Biochemist: The target is a SnoaL-like domain-containing protein from the Hyaloscypha hepaticicola/Rhizoscyphus ericae species complex: MASANSQTLEAMWEYLSTLNSSSPDSAIHTYTQFFTPTATADLSGMNQPPATSHDTLAAALKALLTYYGHLERKVIAHVEGEEGSVVNAMENRLLIAGEVVEGFKECEVVRFEEGKIKEYLLYCDPAPILAVFAKKAGANT

The starting antibody Fv, numbered sequentially along each chain, is: VH: QVQLQESGPGLVKPSETLSLTCTVSGSFYSEPFIHWVRQPPGKGLEGLGVILVFGLAYYNSALMSRVTISKDNSKSQVSLKMSSLTAADTAVYYCARANDRPNLDVWGQGTTVTVSS VL: DIQMTQSPSSLSASLGDRVTISCSASQGIDNYLNWYQQKPDGTVKLLIYYASSLQSGVPSRFSGSGSGTDYTLTISSLQPEDIATYYCQQALRFLVTFGGGTKLEIK

Predicted starting complex, target first:
């Protein structure tokens, strides 16, 4: 039986799968409601400062959605820690600049406060994303 | 609303290195796609290169040995450097924000660079 | 590199005229073709993306068509503010290339 905190994460990812580069600002702002007002979100390796408010989180998501879509989540390993924390290792299906990327490896480390995400850390190897960009760049004829 | 502004020297000597800065305002995040485009007097637009996420950059093949594009996310700035300048490099230089298509939907006003002795 | 060829290089037309500008790519670009307007003061604005999609805030008198290698920008009824140079740009690659431009003047 999944914990309430784990169910919140599943709901967040399900909502994320409905968003794209055409989503209105109101839909992007709705995503922030999974998080506490002072939550931090650090998408390691995405070359952005950590988001530390709903406004900066919405802005970071809007930037991501210019090239990124989440299609399908596959949790490979799940750990519940002290104080309701959650760690998930995932192999996700993404849409990157119009190209499907299968089996994208990510790990999230999540702390909660009163049923909302307080701290979100995401670790990934960006190499599959970079490969799509290299292909679309056309630098090699 | 996102706005871009180019800045740098207006007059540079042949053989020197041009250094231009594109400052991005009205955005709380690092823009994923910034292009540099130039226009010589009386001529058309010429794409110079693009910088993407993670600092990954791609360059016009005719210019790639002389051009470098880099980001400074802490200052919301993208830089263009071009070495070994000649009079043929005299142009208006623009930066532009793009999406992943790419559609260049926000442009700076442009900055004029004259390469002259 | 994908070469973009525009014609005509310049065009003079009367207010209210239907104006057509052509753009040809050196290879098929699958409707990844954009159109830009550059005003005399040098400001540049996206008009049309993906061959035929109108950018937000662009008047409906602008339209785009074409496929494969051959694309067209049309202004259905020329207005005074349409004095500009128009550029096509391939969007198949991140390394964009532009057509040579079409300078439009009002008679």
């Amino acid at each position: 039986m999944a914990s309430a905190n784990s169910q919140t994460l599943e709901a967040m990812w399900e909502y994320l799968s409905t968003l794209n580069s055409s989503s209105p600002d109101s839909a992007i702002h709705t995503y922030t409601q999974f998080f506490t007002p002072t939550a931090t979100a650090d998408l390691s390796g995405m070359n952005q400062p950590p988001a530390t408010s709903h406004d900066t989180l919405a802005a970071a998501l809007k930037a991501l959605l210019t090239y990124y879509g989440h299609l399908e989540r596959k949790v490979i390993a799940h750990v519940e820690g002290e104080e309701g924390s959650v760690v998930n290792a995932m192999e996700n299906r993404l849409l990157i600049a119009g190209e499907v990327v299968e089996g994208f490896k990510e790990c999230e480390v999540v702390r909660f406060e009163e049923g909302k995400i307080k701290e979100y850390l995401l670790y990934c190897d960006p190499a599959p994303i970079l490969a799509v960009f290299a292909k679309k760049a056309g630098a090699n004829t | 609303q996102v706005q871009l502004q180019e800045s740098g020297p207006g007059l540079v000597k042949p053989s020197e290195t041009l250094s231009l800065t594109c400052t991005v305002s009205g955005s709380f995040y690092s823009e994923p796609f910034i292009h540099w485009v130039r226009q010589p007097p009386g001529k058309g637009l010429e794409g110079l290169g693009v910088i993407l996420v993670f600092g990954l950059a791609y360059y016009n093949s005719a210019l790639m040995s002389r051009v470098t594009i880099s980001k400074d996310n802490s200052k919301s700035q993208v830089s263009l450097k071009m070495s070994s300048l000649t009079a043929a490099d005299t142009a208006v230089y623009y930066c532009a924000r793009a999406n992943d298509r790419p559609n260049l939907d926000v442009w700076g006003q442009g900055t004029t660079v004259t390469v002259s002795s | 590199d994908i070469q973009m060829t525009q014609s005509p290089s310049s065009l003079s037309a009367s207010l209210g005229d239907r104006v057509t500008i052509s753009c040809s790519a050196s290879q098929g670009i699958d409707n990844y073709l954009n159109w830009y307007q550059q005003k005399p003061d040098g400001t540049v604005k996206l008009l049309i993306y993906y061959a035929s999609s109108l950018q937000s805030g662009v008047p409906s008198r602008f339209s785009g068509s074409g496929s494969g290698t051959d694309y067209t920008l049309t202004i259905s009824s020329l207005q005074p503010e349409d004095i500009a140079t128009y550029y096509c740009q391939q969007a198949l690659r991140f390394l964009v290339t532009f057509g040579g431009g079409t300078k439009l003047e009002i008679k």

Structural biologist: Every structure and outcome here is computed, not measured.

Biochemist: Does predicted affinity improve with phenylalanine in place of heavy Tyr29, leucine in place of heavy Phe33 and methionine in place of light Phe94?

Structural biologist: No, it is greatly diminished. Originally, Tyr29 rests on target Ala59 and Ala63, Phe33 on target Tyr67 and Phe133, and Phe94 on target Phe133, Lys136 and Ala137. The variant has no reliable pose, and no single mutation can be blamed.

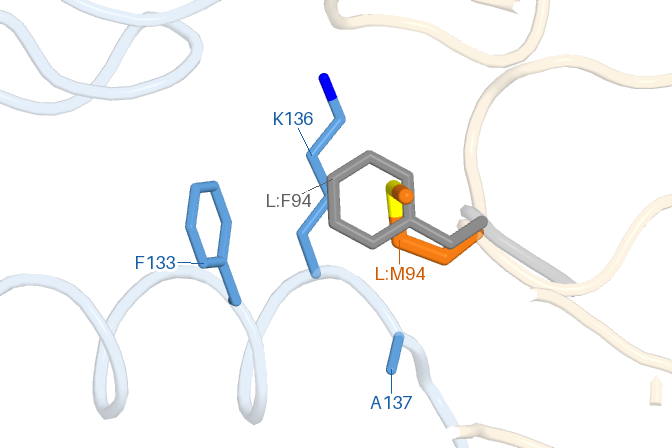
Methionine (orange) replacing light Phe94 (gray), overlaid on the earlier pose beside target Phe133, Lys136 and Ala137 (blue). Dashes in these pictures mark polar contacts in a single prediction; some don't hold up in repeat predictions, and the text doesn't count them.

Biochemist: Does glycine in place of heavy Phe54 make a better or worse binder?

Structural biologist: A far worse one, as predicted, with no dependable pose. Glycine removes a ring lying against target Gly45, Met46, Pro126 and Leu130, probably leaving that greasy patch uncovered.

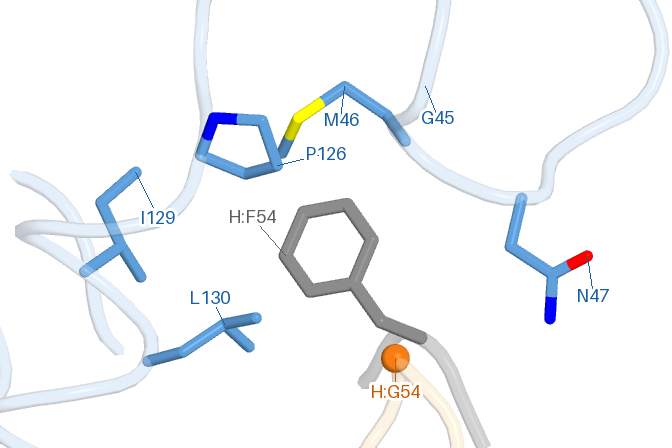
Glycine replacing heavy Phe54, overlaid on the earlier pose near target Met46, Pro126 and Leu130.

Biochemist: Which way does affinity move with histidine in place of heavy Phe33?

Structural biologist: Sharply downward in the prediction, and the pose becomes uncertain. A smaller, more polar ring may suit target Tyr67 and Phe133 poorly.

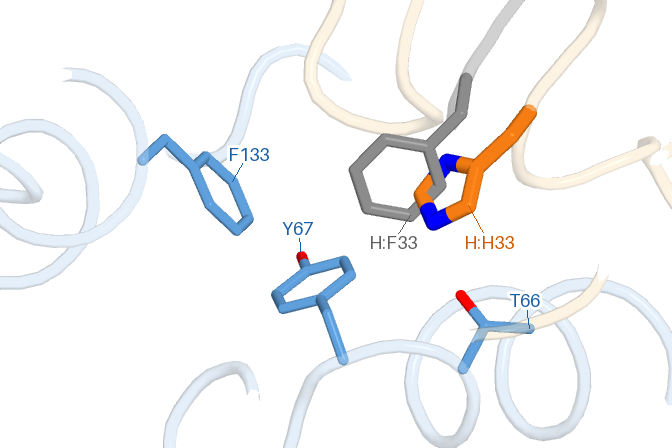
Histidine replacing heavy Phe33, with target Tyr67 and Phe133.

Biochemist: Is glutamine in place of light Phe94 a gain, a loss or neutral?

Structural biologist: A large predicted loss, without a trustworthy pose. Phe94 hydrogen-bonds backbone to backbone with target Lys136. Glutamine could do that too, so the ring's packing is likelier to be what is missed.

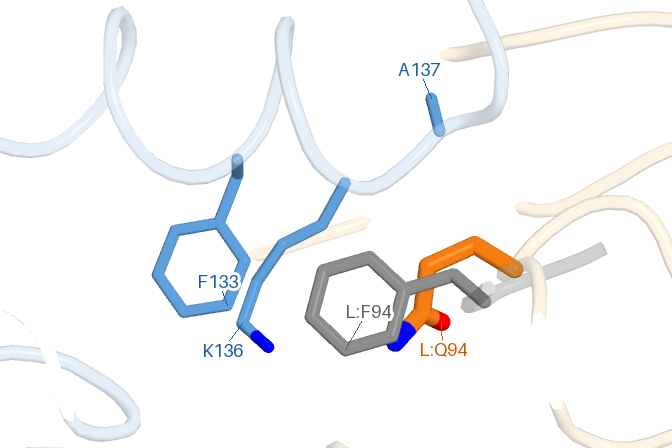
Glutamine replacing light Phe94, with target Phe133, Lys136 and Ala137.

Biochemist: How does serine in place of heavy Pro32 stack up against the working design?

Structural biologist: Far behind in modelled binding, with placement unresolved. Proline contacts target Ala63 and Tyr67, and its rigidity may hold the first heavy loop in shape.

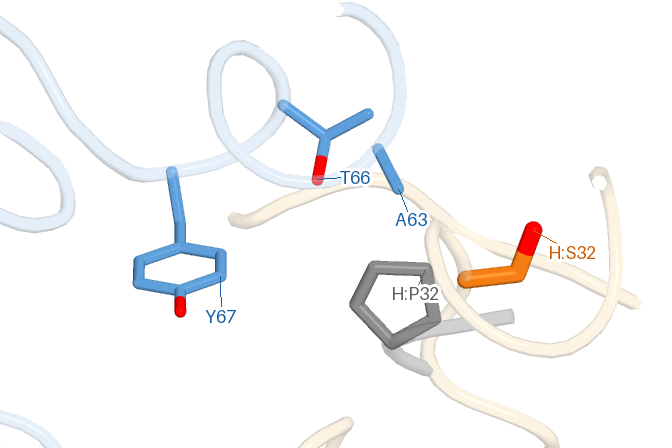
Serine replacing heavy Pro32, overlaid on the earlier pose near target Ala63 and Tyr67.

Biochemist: Does isoleucine in place of heavy Leu56 enhance affinity?

Structural biologist: Yes, predicted affinity is enhanced, and this becomes the working design. Both hydrophobic residues touch target Leu130, while heavy Phe33 loses target Phe133, so the contacts don't explain the gain.

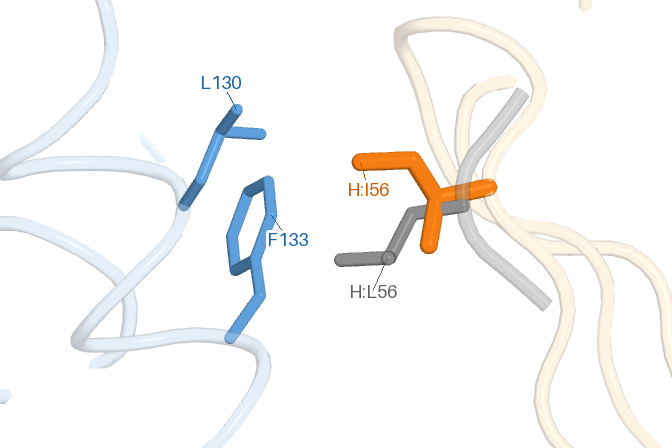
Isoleucine replacing heavy Leu56, with target Leu130 and Phe133.

Biochemist: Is the binder better or worse with aspartate in place of heavy Gly55, leucine in place of heavy Ile56 and aspartate in place of light Leu92?

Structural biologist: Better, by prediction, and all three carry forward. The restored leucine reaches target Phe133 as well as Leu130. Like their predecessors, Asp55 only grazes target Asn47, and Asp92 target Lys136. Charge attraction to that lysine might help, but neither aspartate is tested alone.

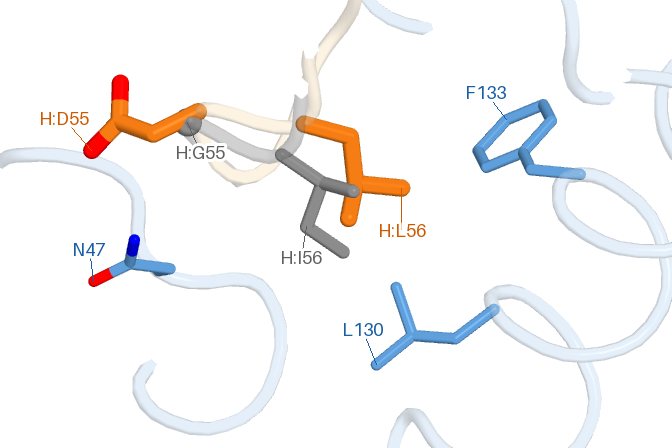
Leucine replacing heavy Ile56 and aspartate replacing heavy Gly55, with target Asn47, Leu130 and Phe133.

Biochemist: Where does affinity go with aspartate in place of heavy Tyr29, serine in place of light Arg93 and alanine in place of light Phe94?

Structural biologist: Steeply downward in the model, and the pose shifts. Position 29 gives up target Ala59, Lys62 and Ala63, Ser93 merely brushes target Ala137 and Gly138, and Ala94 loses target Phe133 and the Lys136 hydrogen bond. Shrinking three large side chains together probably costs too much packing.

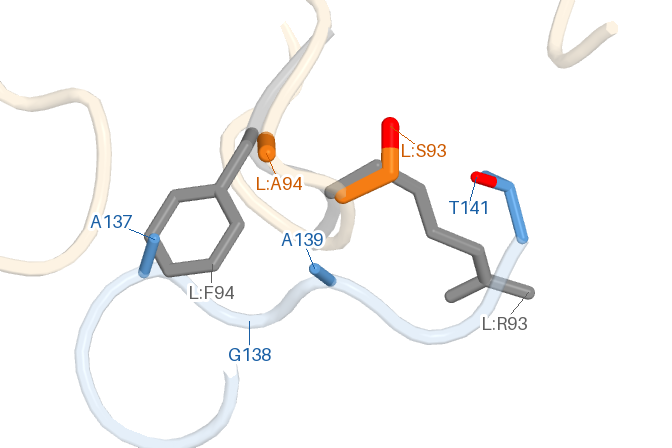
Alanine replacing light Phe94 and serine replacing light Arg93, with the old binder overlaid on the new pose near target Ala137 and Gly138.

Biochemist: How would you label lysine in place of heavy Glu31, proline in place of heavy Val53 and proline in place of light Leu95?

Structural biologist: A large computed loss, with no convincing pose. Glu31 has no steady contact, but Val53 touches target Tyr67 and Phe133, and Leu95 makes a backbone hydrogen bond with target Ala137. Prolines lack an amide hydrogen and could distort either loop, though the causes can't be separated.

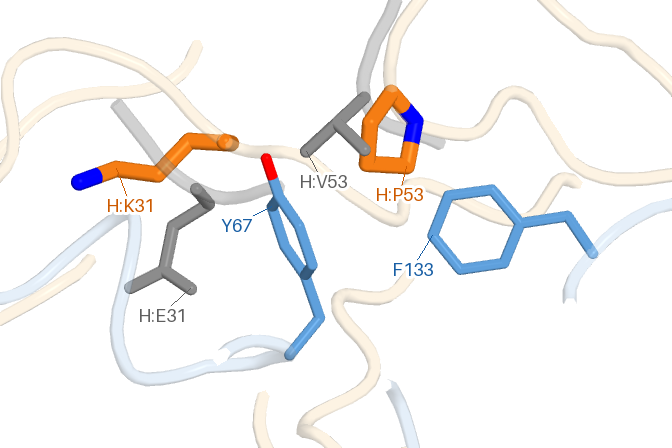
Proline replacing heavy Val53 and lysine replacing heavy Glu31, with target Tyr67 and Phe133.

Biochemist: How does the variant with valine in place of heavy Pro32 and tyrosines in place of light Asp92 and Phe94 compare?

Structural biologist: It is predicted to fall far behind. Tyr94 keeps the phenylalanine's contacts, but Val32 loses target Thr66 and Tyr92 no longer skims target Lys136. Losing the proline may contribute, as the serine variant suggests.

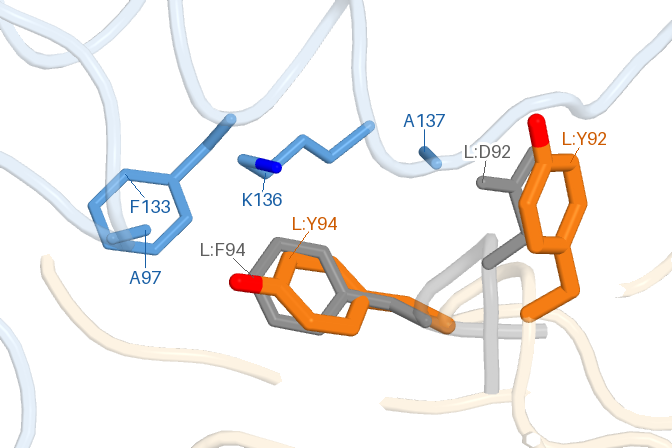
Tyrosines replacing light Phe94 and Asp92, with target Phe133, Lys136 and Ala137.

Biochemist: Is affinity enhanced by aspartates in place of heavy Tyr29 and Leu52, with asparagine in place of light Arg93?

Structural biologist: No, expected affinity is diminished. Asp29 makes no steady contact, and Asn93 loses target Ala137 and Gly138. Asp52 still meets target Phe133, but puts a charge against a nonpolar ring. Any of these could be responsible.

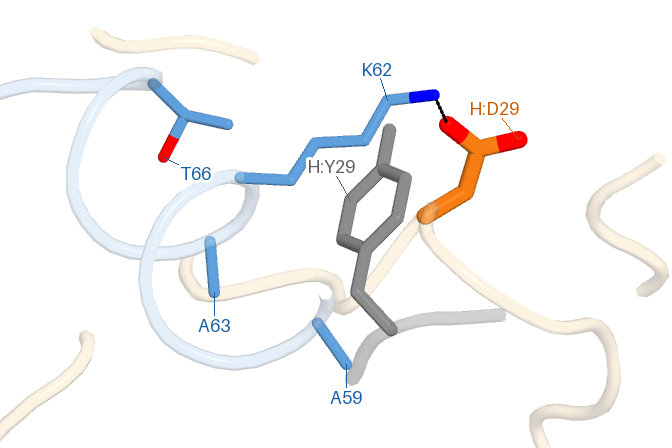
Aspartate replacing heavy Tyr29, with target Ala59, Lys62 and Ala63.

Biochemist: Better or worse with glutamine in place of heavy Pro32?

Structural biologist: Much worse, the prediction says. Glutamine touches target Ala63 instead of Thr66, and heavy Phe33 and Asp100 lose that threonine too. This fits the idea that proline positions its neighbors.

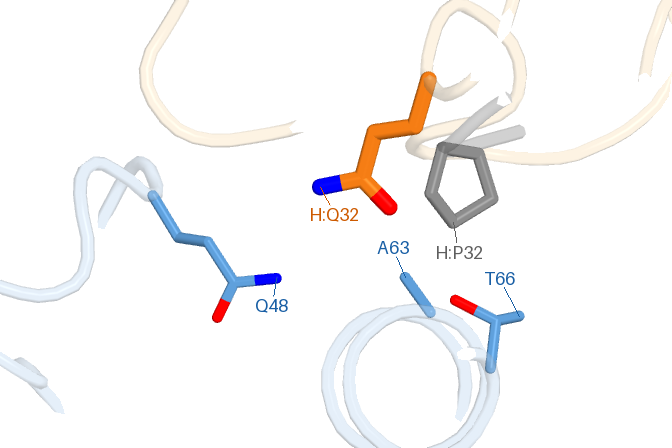
Glutamine replacing heavy Pro32, with target Ala63 and Thr66.

Biochemist: Which direction does affinity take with tyrosine in place of heavy Phe54?

Structural biologist: Upward, as computed, making this the working design. The ring keeps target Met46, Asn47, Pro126 and Leu130 and adds Gly45 and Ile129. Tyr54 also hydrogen-bonds to the target's Gly45 backbone and, through its own backbone, to target Asn47. The hydroxyl apparently finds a polar partner without sacrificing packing.

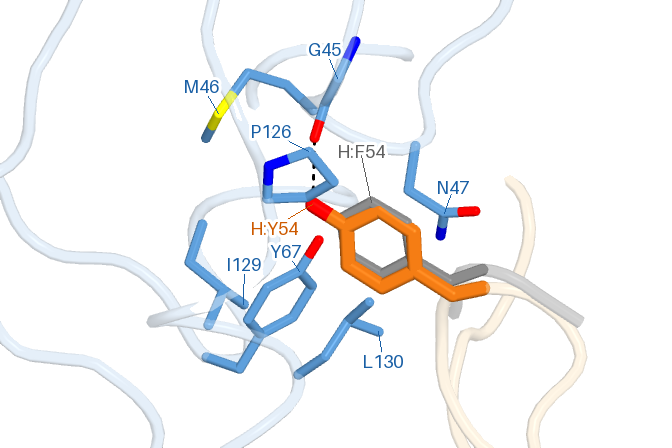
Tyrosine replacing heavy Phe54, with target Gly45, Met46, Asn47, Pro126, Ile129 and Leu130.

Biochemist: Gain, loss or neutral for tyrosine in place of heavy Phe33?

Structural biologist: A large modelled loss. The ring keeps target Phe133 but loses Tyr67, and heavy Phe28 comes away from target Ala58, Ala59 and Lys62. As with histidine, added polarity seems unwelcome here.

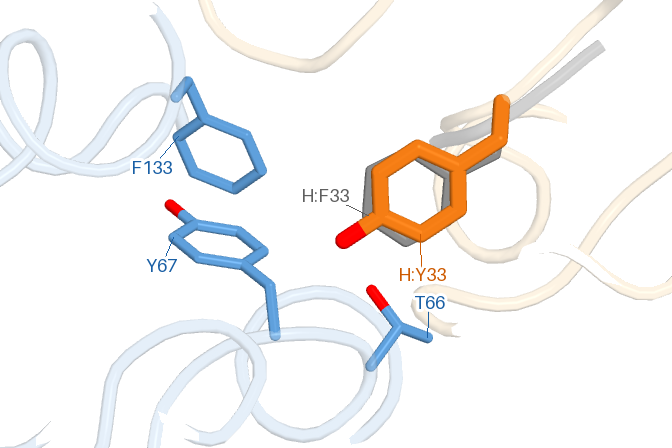
Tyrosine replacing heavy Phe33, with target Tyr67 and Phe133.

Biochemist: How does glycine in place of heavy Tyr54 measure up?

Structural biologist: Far behind in predicted binding. The position's packing and hydrogen bonds vanish, and the pose moves, pulling heavy Tyr29 off target Ala59, Lys62 and Ala63. New hydrogen bonds from heavy Ser27 to target Asp25 and Lys62 evidently don't compensate.

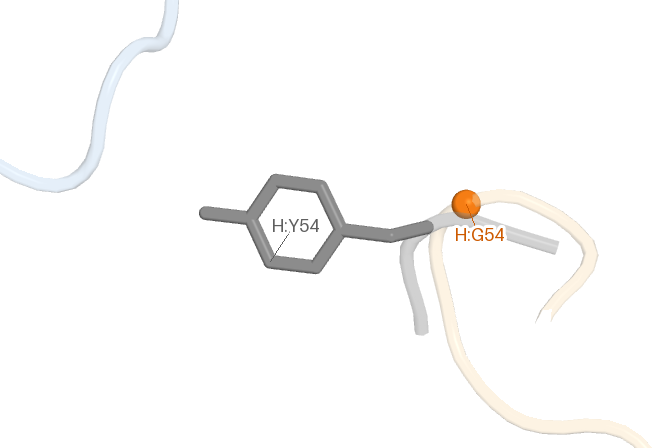
Glycine replacing heavy Tyr54, with the old binder overlaid on the new pose.

Biochemist: Does serine in place of heavy Tyr54 enhance affinity?

Structural biologist: No, computed affinity drops greatly, with a similar shift and no steady contact at this position. A hydroxyl seems useless without the ring that carries it to the target.

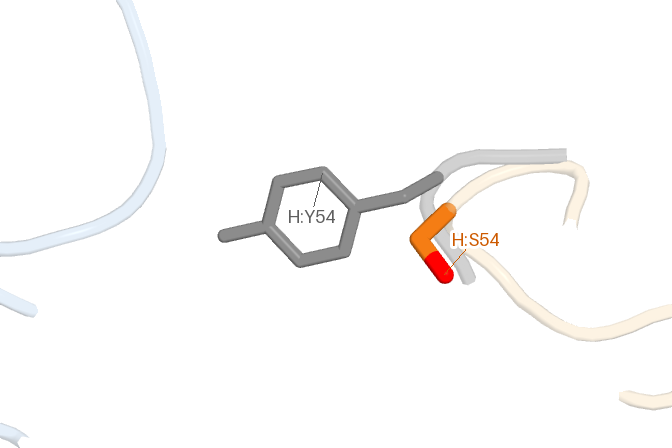
Serine replacing heavy Tyr54, with the old binder overlaid on the new pose.

Biochemist: Does glutamine in place of heavy Asp100 give a better or worse binder?

Structural biologist: A worse one, as modelled. Glutamine keeps target Tyr67 and Ala97, adds Thr66 and hydrogen-bonds to the Ala97 backbone, so the contacts don't account for the decline. Aspartate's charge or shorter reach may matter.

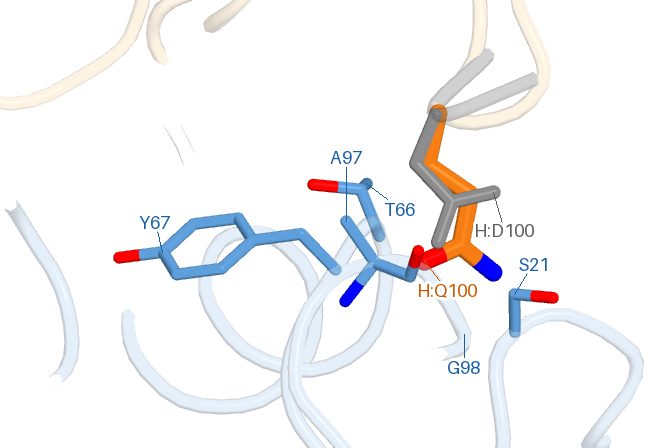
Glutamine replacing heavy Asp100, with target Thr66, Tyr67 and Ala97.

Biochemist: Which design comes out best overall?

Structural biologist: The one with heavy Tyr54, heavy Asp55 and light Asp92, predicted to bind far better than the start, with a confidently modelled interface: VH: QVQLQESGPGLVKPSETLSLTCTVSGSFYSEPFIHWVRQPPGKGLEGLGVILVYDLAYYNSALMSRVTISKDNSKSQVSLKMSSLTAADTAVYYCARANDRPNLDVWGQGTTVTVSS VL: DIQMTQSPSSLSASLGDRVTISCSASQGIDNYLNWYQQKPDGTVKLLIYYASSLQSGVPSRFSGSGSGTDYTLTISSLQPEDIATYYCQQADRFLVTFGGGTKLEIK

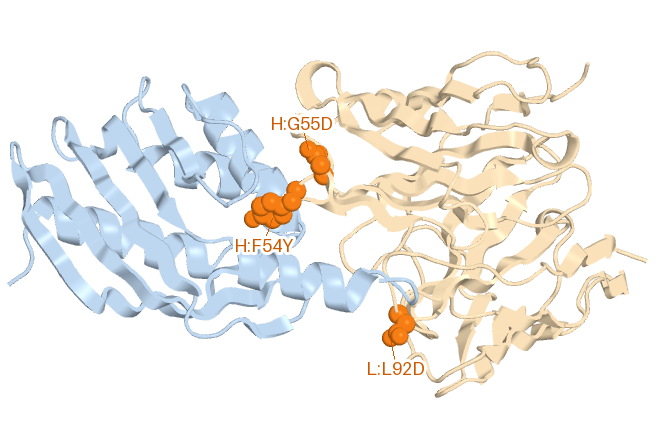
The final complex, target pale blue and binder pale orange, with side chains that differ from the start as orange spheres.

Biochemist: What does this target want from a binder?

Structural biologist: The predictions favor aromatic rings at three positions: heavy Tyr54 on the target's Met46, Pro126 and Leu130 patch, with a hydrogen bond to Gly45; heavy Phe33 against target Tyr67 and Phe133; and light Phe94 beside target Phe133 and Lys136. They also favor proline at heavy 32, aspartate over glutamine at heavy 100, and leucine or isoleucine at heavy 56. Keeping heavy Tyr29, Leu52 and Val53 and light Arg93 and Leu95 looks prudent, though these change only in combinations. The predictions argue against small residues at heavy 54, polar rings at heavy 33, glutamine at light 94, and assuming that more contacts mean tighter binding.